The target is the transcriptional regulator SlyA from Micrococcaceae: MNTAPDTVTAPAAASTPNPGDLAWHMGMILRGHQSRFAEAVAGIPCGVRGFQLLSTVVHHDPANQQALGGHLGIDRTVLTYLIDDLVQANLVERIPAPSDRRARKIIATAQGLETLKRLEGKVAQAEQELLAQLDESESRQLQELLAKLSLTVRNLQPGTNPCDAVEQLG

The starting design is a 77-residue minibinder: MTREEVRRRLKREDLLAEINLAQAMLRMLPPGRPNEEQGEELIRWAEEIVEEADEEFREVLEGKLREMREELERMRQ

This is the structural model for those sequences.
């Protein structure tokens, strides 16, 4: 005969919110998201950097290679090799820029579009796994609250990207 | 610059960004209440990051780790 599962436990001591708890939780969540994101896109050349390039090309359609580098925040040498890797994988190609035929524009190939769609799906799945302790209603509410807070922060510091600020500390 | 050198540079940039995040989190821990377990967790994370670095770059990250250890120690006072 199966006895009921042990459903009566002493209540976990509820911790009183401490100063700094918000920052700690957001940092741990960000760490976890970055790790899962990197795993989700590891199958493309240069991983996260390759995914960012492909995504930027498709979603922002930069006018030329210089604008693409500006979007990615990387120098010309790194950008050239990253583009070369993705060209070699048949994910992007170089064409003359419409606004200046002497400049090069990077566009996605058909395979690049298909690859981006697949990787975006893997990222979405990794994000769902990160949120697995929350039910659907809780996940929606969290996203809405985070969006509300993010807007507040942006209005106080227009043009500041928190990830860029952290990367510049080195 | 070779492809290998570019990939090494990108890895180093990623490791630096990661340890900088850990250090930023450490600096946000409340000074009026000891958070030794949280601080020690961030130190362990930074130690893992240092171990991922190539030998030449490890020295740079060890400098960051040393800074973090000193910052944690000051919080205990």

The site has a helical patch running from Asp21 to Gln34, preceded by a loop at Asn18 to Gly20, and another patch around Arg49, Asp75, Val78, Tyr81 and Asp85. Every structure here, and every gain, loss or tie, is a computed estimate rather than a measurement.

Swaps are always in the binder, and three-letter names belong to the target unless marked otherwise. Each mutant is compared with the baseline, the best design so far.

Q: What happens with arginine 3 to glutamate, methionine 28 to serine, proline 30 to methionine and glutamate 41 to valine? The arginine touches Tyr81, Asp85 and Gln88; the others rest on Ala23, Pro19 and Trp24, respectively.

A: The predicted effect is neutral, so the baseline stays. The binder shifts, glutamate 3 faces the like charge of Asp85, and serine 28 only grazes the target. Packing on Tyr81, Pro19 and Trp24 survives, perhaps explaining the tolerance.

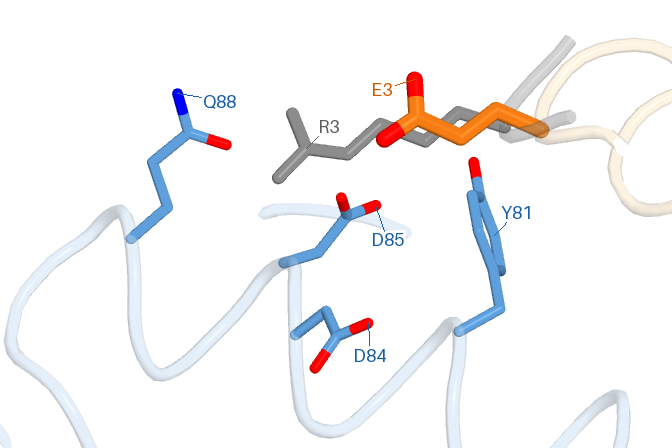
Arginine 3 to glutamate near Tyr81 and Asp85, with the old side chain gray, the new one orange and target residues blue. These views use one predicted model apiece and draw its polar contacts as dashes; the discussion ignores those that don't recur across predictions.

Q: In the first helix, leucine 10 lies against Arg49 and Val78, and methionine 25 against Trp24, Gly27 and Met28. What of leucine 10 to tryptophan with methionine 25 to serine?

A: This is predicted to impair binding severely, and no reliable arrangement emerges. Crowding at one patch and lost hydrophobic contact at the other are both plausible.

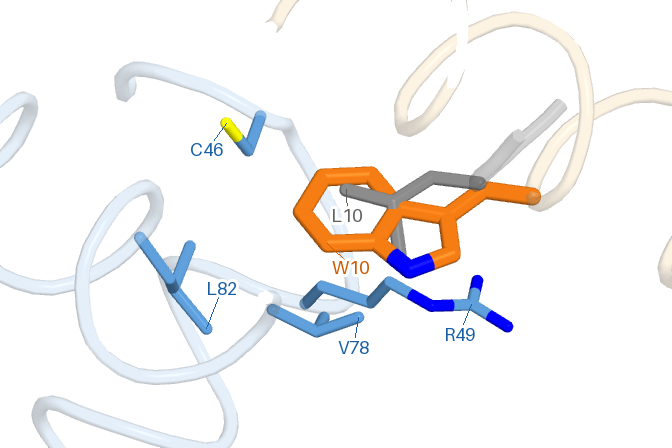
Leucine 10 to tryptophan near Arg49 and Val78.

Q: In the second helix, glutamine 38 rests on Trp24 and tryptophan 45 on Arg31. How about glutamine 38 to arginine with tryptophan 45 to histidine?

A: The predicted effect is positive, and this mutant becomes the baseline. Arginine keeps Trp24 and forms a salt bridge with Asp21, while histidine hydrogen-bonds to Arg31. The binder shifts, gaining packing on Asn18, Trp24 and Arg31 but losing glutamate 48's bridge to Arg31. Better polar pairing probably helps, though the swaps share the credit.

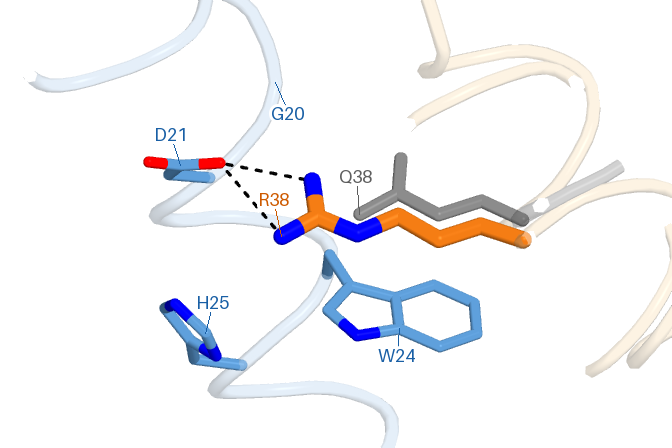
Glutamine 38 to arginine near Asp21 and Trp24.

Q: What follows from valine 6 to isoleucine, arginine 12 to alanine, histidine 45 to aspartate and phenylalanine 57 to tyrosine? The valine touches Val78 and Tyr81, the histidine Arg31, and the others nothing consistently.

A: The set is predicted to improve binding, and all four swaps enter the baseline. Isoleucine sits against Thr77 and Tyr81, aspartate forms a salt bridge with Arg31, and positions 12 and 57 stay clear. The charge pair is an attractive explanation, but it is not isolated.

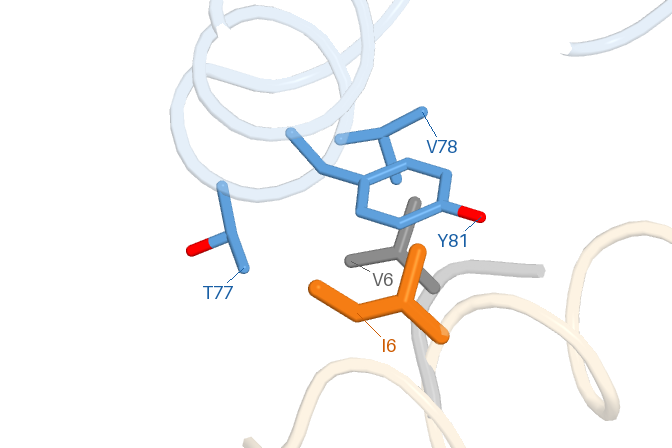
Valine 6 to isoleucine near Thr77, Val78 and Tyr81.

Q: Proline 34, early in the second helix, touches Asn18, and aspartate 45 pairs with Arg31. What about proline 34 to tyrosine with aspartate 45 to histidine?

A: Here the predicted effect is negative. Tyrosine keeps the Asn18 contact, while histidine offers Arg31 a hydrogen bond in place of the salt bridge. Losing the opposite charge is the likely cost.

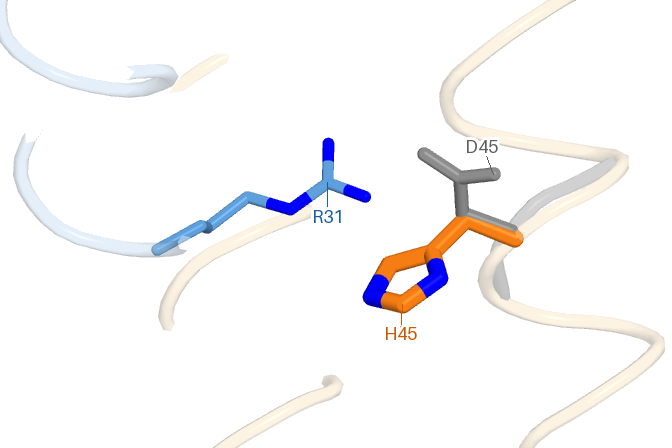
Aspartate 45 to histidine beside Arg31.

Q: Leucine 10 now nestles against Arg49, Val78 and Tyr81, and the loop's proline 30 against Pro19 and Gly20. How do leucine 10 to arginine and proline 30 to alanine fare?

A: They are predicted to impair binding greatly. Arginine touches Cys46 instead, alanine loses contact, and aspartate 14's bridge to Arg49 breaks. A positive charge probably suits neither the hydrophobic surface nor neighboring Arg49.

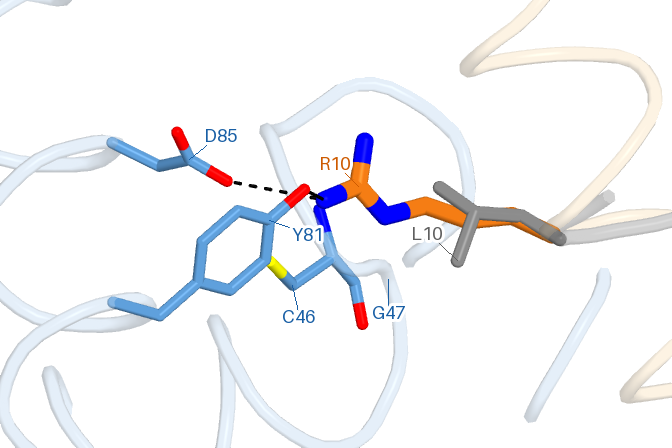
Leucine 10 to arginine near Cys46 and Tyr81, with the old binder overlaid on the new pose.

Q: And methionine 28 to alanine with proline 34 to tyrosine, where the old residues touch Ala23 and Asn18?

A: Predicted binding is about unchanged, and neither swap is kept. Alanine only brushes Ala23, and tyrosine holds Asn18. Tolerance of this tyrosine points to histidine 45 as the earlier liability.

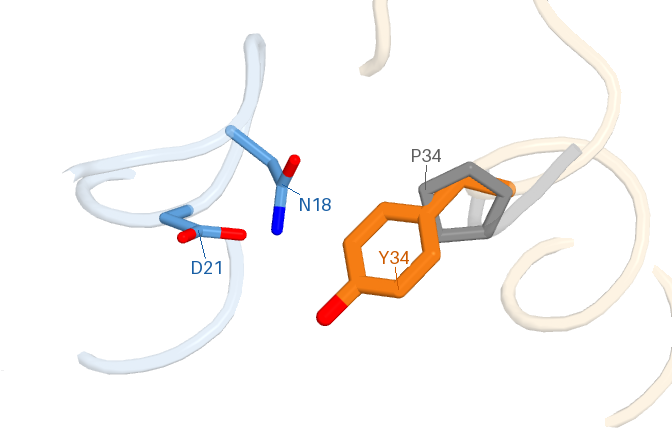
Proline 34 to tyrosine near Asn18 and Asp21.

Q: What about arginine 7 to isoleucine, aspartate 14 to glutamine, leucine 29 to asparagine and asparagine 35 to tyrosine? In order, the originals graze Tyr81, pair with Arg49, rest on Trp24 and hydrogen-bond to Pro19's backbone.

A: The predicted effect is strongly negative. Tyrosine keeps the backbone bond and reaches Asn18, but the other new residues make no lasting contact, and leucine 10 slips off Val78 and Tyr81. Losses at both patches probably add up.

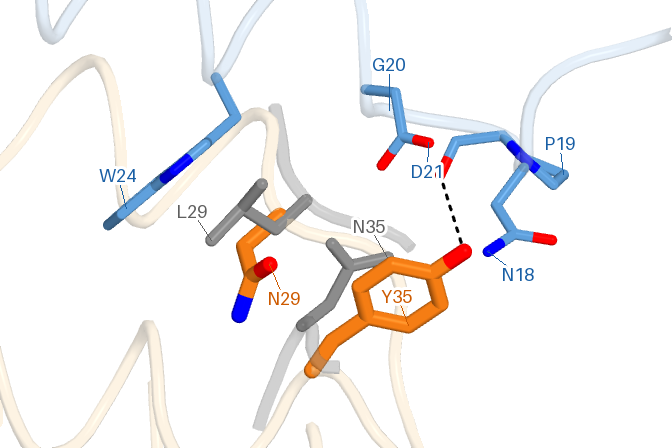
Asparagine 35 to tyrosine and leucine 29 to asparagine near Asn18, Pro19 and Trp24.

Q: Isoleucine 6 touches Thr77 and Tyr81, alanine 12 is free, methionine 28 meets Ala23, and arginine 38 holds Asp21 and Trp24. What comes of isoleucine 6 to valine, alanine 12 to arginine, methionine 28 to glycine and arginine 38 to glutamine?

A: A large impairment of binding is predicted. Valine keeps only Tyr81, glutamine keeps only Trp24, and glycine hardly reaches the target. The missing Asp21 bridge may matter, and glycine may also loosen the first helix.

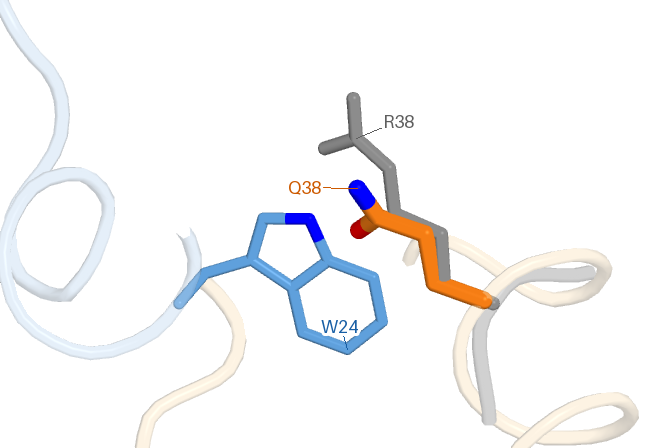
Arginine 38 to glutamine beside Trp24, with the old binder overlaid on the new pose.

Q: Alanine 17 has no regular partner, while methionine 25 spans Trp24, Gly27, Met28 and Arg31. What do alanine 17 to isoleucine and methionine 25 to phenylalanine do?

A: Their predicted effect is sharply negative. Isoleucine grazes Ala165, and phenylalanine loses Trp24 and Met28. A rigid ring may follow this surface less well than flexible methionine.

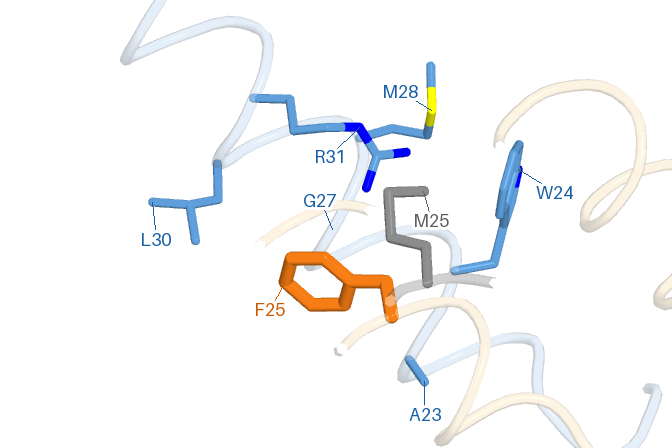
Methionine 25 to phenylalanine near Trp24, Gly27, Met28 and Arg31.

Q: How does the first helix take isoleucine 6 to proline, leucine 10 to glutamate, glutamate 13 to phenylalanine and leucine 16 to proline? Positions 6 and 10 share Tyr81, 13 pairs with Arg49, and 16 has no partner.

A: The mutant is predicted to impair binding heavily. The binder shifts, positions 6 and 10 disengage, phenylalanine meets Cys46, and bridges to Asp75 and Asp85 vanish. Prolines disrupt helical hydrogen bonding, which probably compounds the lost packing.

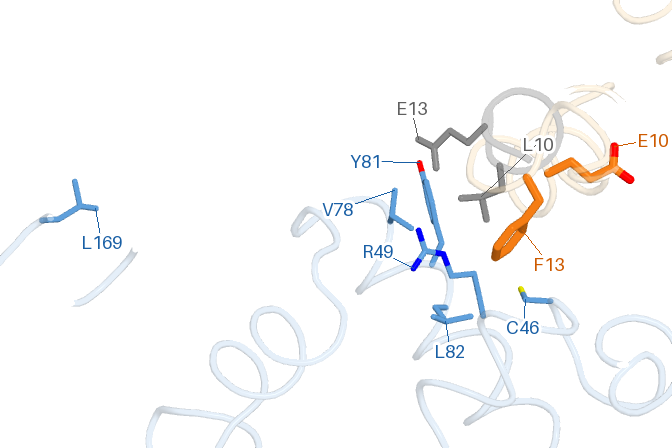
Leucine 10 to glutamate and glutamate 13 to phenylalanine near Cys46, Arg49 and Val78.

Q: What of arginine 9 to methionine, aspartate 14 to glutamate, leucine 16 to methionine and aspartate 45 to glutamate? Leucine 16 is free, and the others pair with Asp75, Arg49 and Arg31, respectively.

A: The predicted effect is negative. Glutamate 45 preserves its bridge, but methionine 9 turns to Val78, glutamate 14 moves to Val48, and leucine 10 leaves Val78 and Tyr81. Reach seems to matter at position 14, as well as charge.

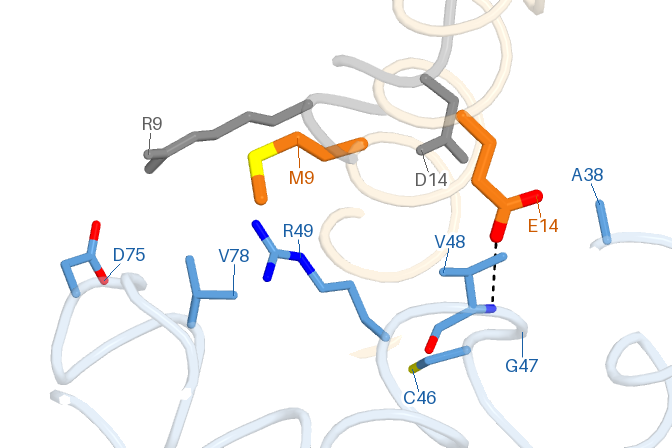
Aspartate 14 to glutamate and arginine 9 to methionine near Val48, Arg49, Asp75 and Val78.

Q: Arginine 7 skims Tyr81, and arginine 33 has no steady partner. What about arginine 7 to glutamate with arginine 33 to proline?

A: No real change is predicted, so the baseline stands. Glutamate hydrogen-bonds to Tyr81 and proline brushes Asn18. Both positions appear peripheral.

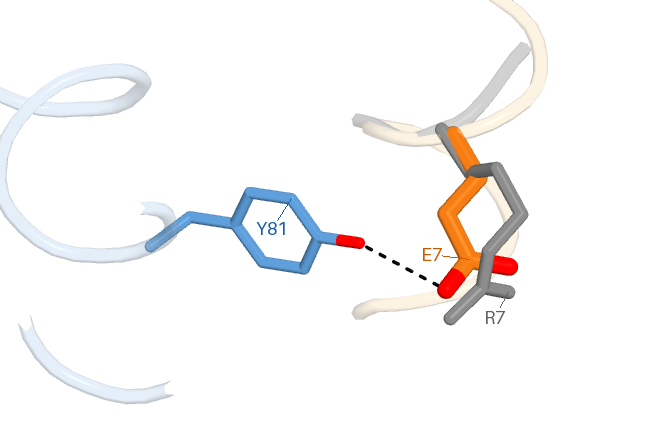
Arginine 7 to glutamate beside Tyr81.

Q: Arginine 3 holds Tyr81 and Asp85, and leucine 10 holds Arg49, Val78 and Tyr81. How do arginine 3 to lysine and leucine 10 to tyrosine compare?

A: They are predicted to impair binding. Lysine keeps Asp85 and adds Gln88, while tyrosine touches Cys46 and Arg49. Both abandon Tyr81, and tyrosine loses Val78 too. Since position 3 tolerates even glutamate in an earlier mutant, the bulky ring is the likelier cause.

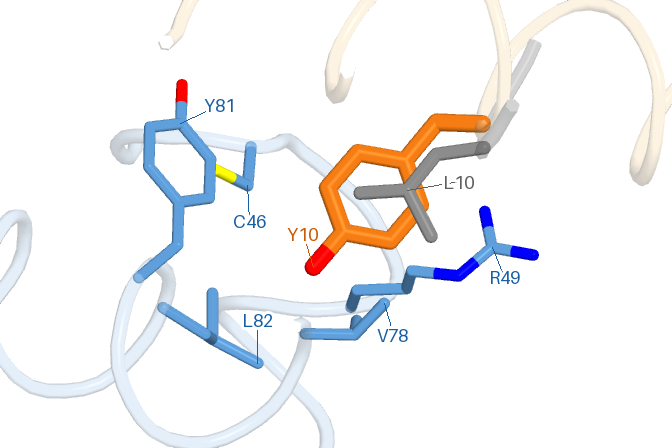
Leucine 10 to tyrosine near Cys46, Arg49, Val78 and Tyr81.

Q: Leucine 21 lies on Leu30 and Arg31, and the loop's leucine 29 on Trp24. What happens with leucine 21 to phenylalanine and leucine 29 to valine?

A: The predicted effect is negative. Phenylalanine keeps its partners and adds Gly27, but the shorter valine scarcely reaches Trp24. Poorer coverage of that ring may be responsible.

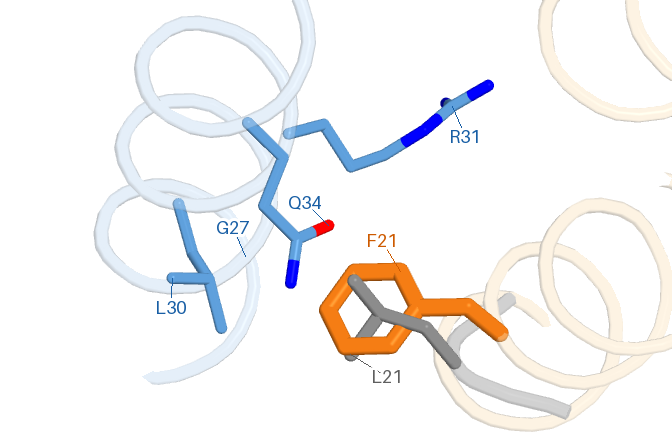
Leucine 21 to phenylalanine near Gly27, Leu30 and Arg31.

Q: What about arginine 3 to lysine, arginine 9 to lysine, leucine 10 to arginine and aspartate 45 to serine? The charged originals pair with Asp85, Asp75 and Arg31, and the leucine lies against Arg49, Val78 and Tyr81.

A: This is predicted to impair binding severely. Those salt bridges disappear: lysine 3 grazes Gln88, lysine 9 moves to Leu169, and serine merely hydrogen-bonds to Arg31. Arginine 10 finds no partner, suggesting again that charge suits this position poorly.

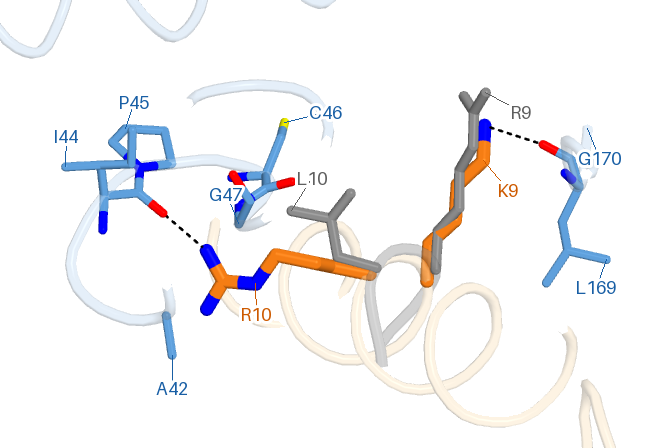
Leucine 10 to arginine and arginine 9 to lysine near Cys46 and Leu169, with the old binder overlaid on the new pose.

The best design overall is the fourth mutant: MTREEIRRRLKAEDLLAEINLAQAMLRMLPPGRPNEERGEELIRDAEEIVEEADEEYREVLEGKLREMREELERMRQ

It carries valine 6 to isoleucine, arginine 12 to alanine, glutamine 38 to arginine, tryptophan 45 to aspartate and phenylalanine 57 to tyrosine. It is predicted to improve binding greatly over the start, with a confidently modelled interface.

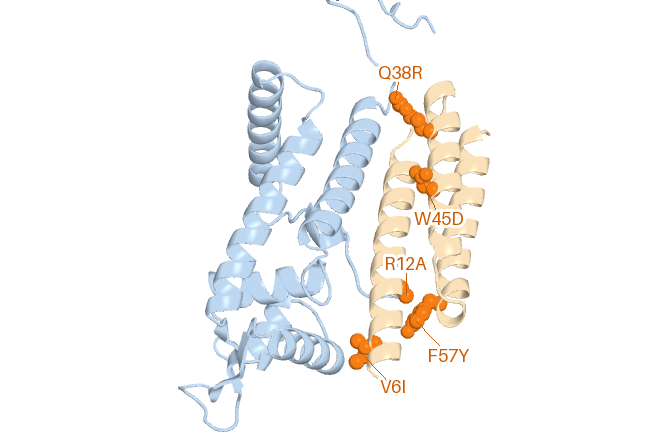
The final complex, with the target pale blue, the binder pale orange and side chains that differ from the start as orange spheres.

Because the swaps come in groups, each position's role remains an inference. The predictions favor aliphatic binder residues at both patches: Ile6 and especially Leu10 against the target's Tyr81, and Leu21, Met25 and Leu29 along the target's surface from Trp24 to Arg31. Around them, they favor complementary charges: binder Arg38 for Asp21, binder Asp45 for Arg31, binder Glu13 and Asp14 for Arg49, and binder Arg9 for Asp75. Binder positions 7, 33 and 34 look permissive, as does 28, glycine perhaps excepted. They disfavor rings or charges at binder position 10, serine or phenylalanine at 25, shorter side chains at 29, and prolines within the first helix.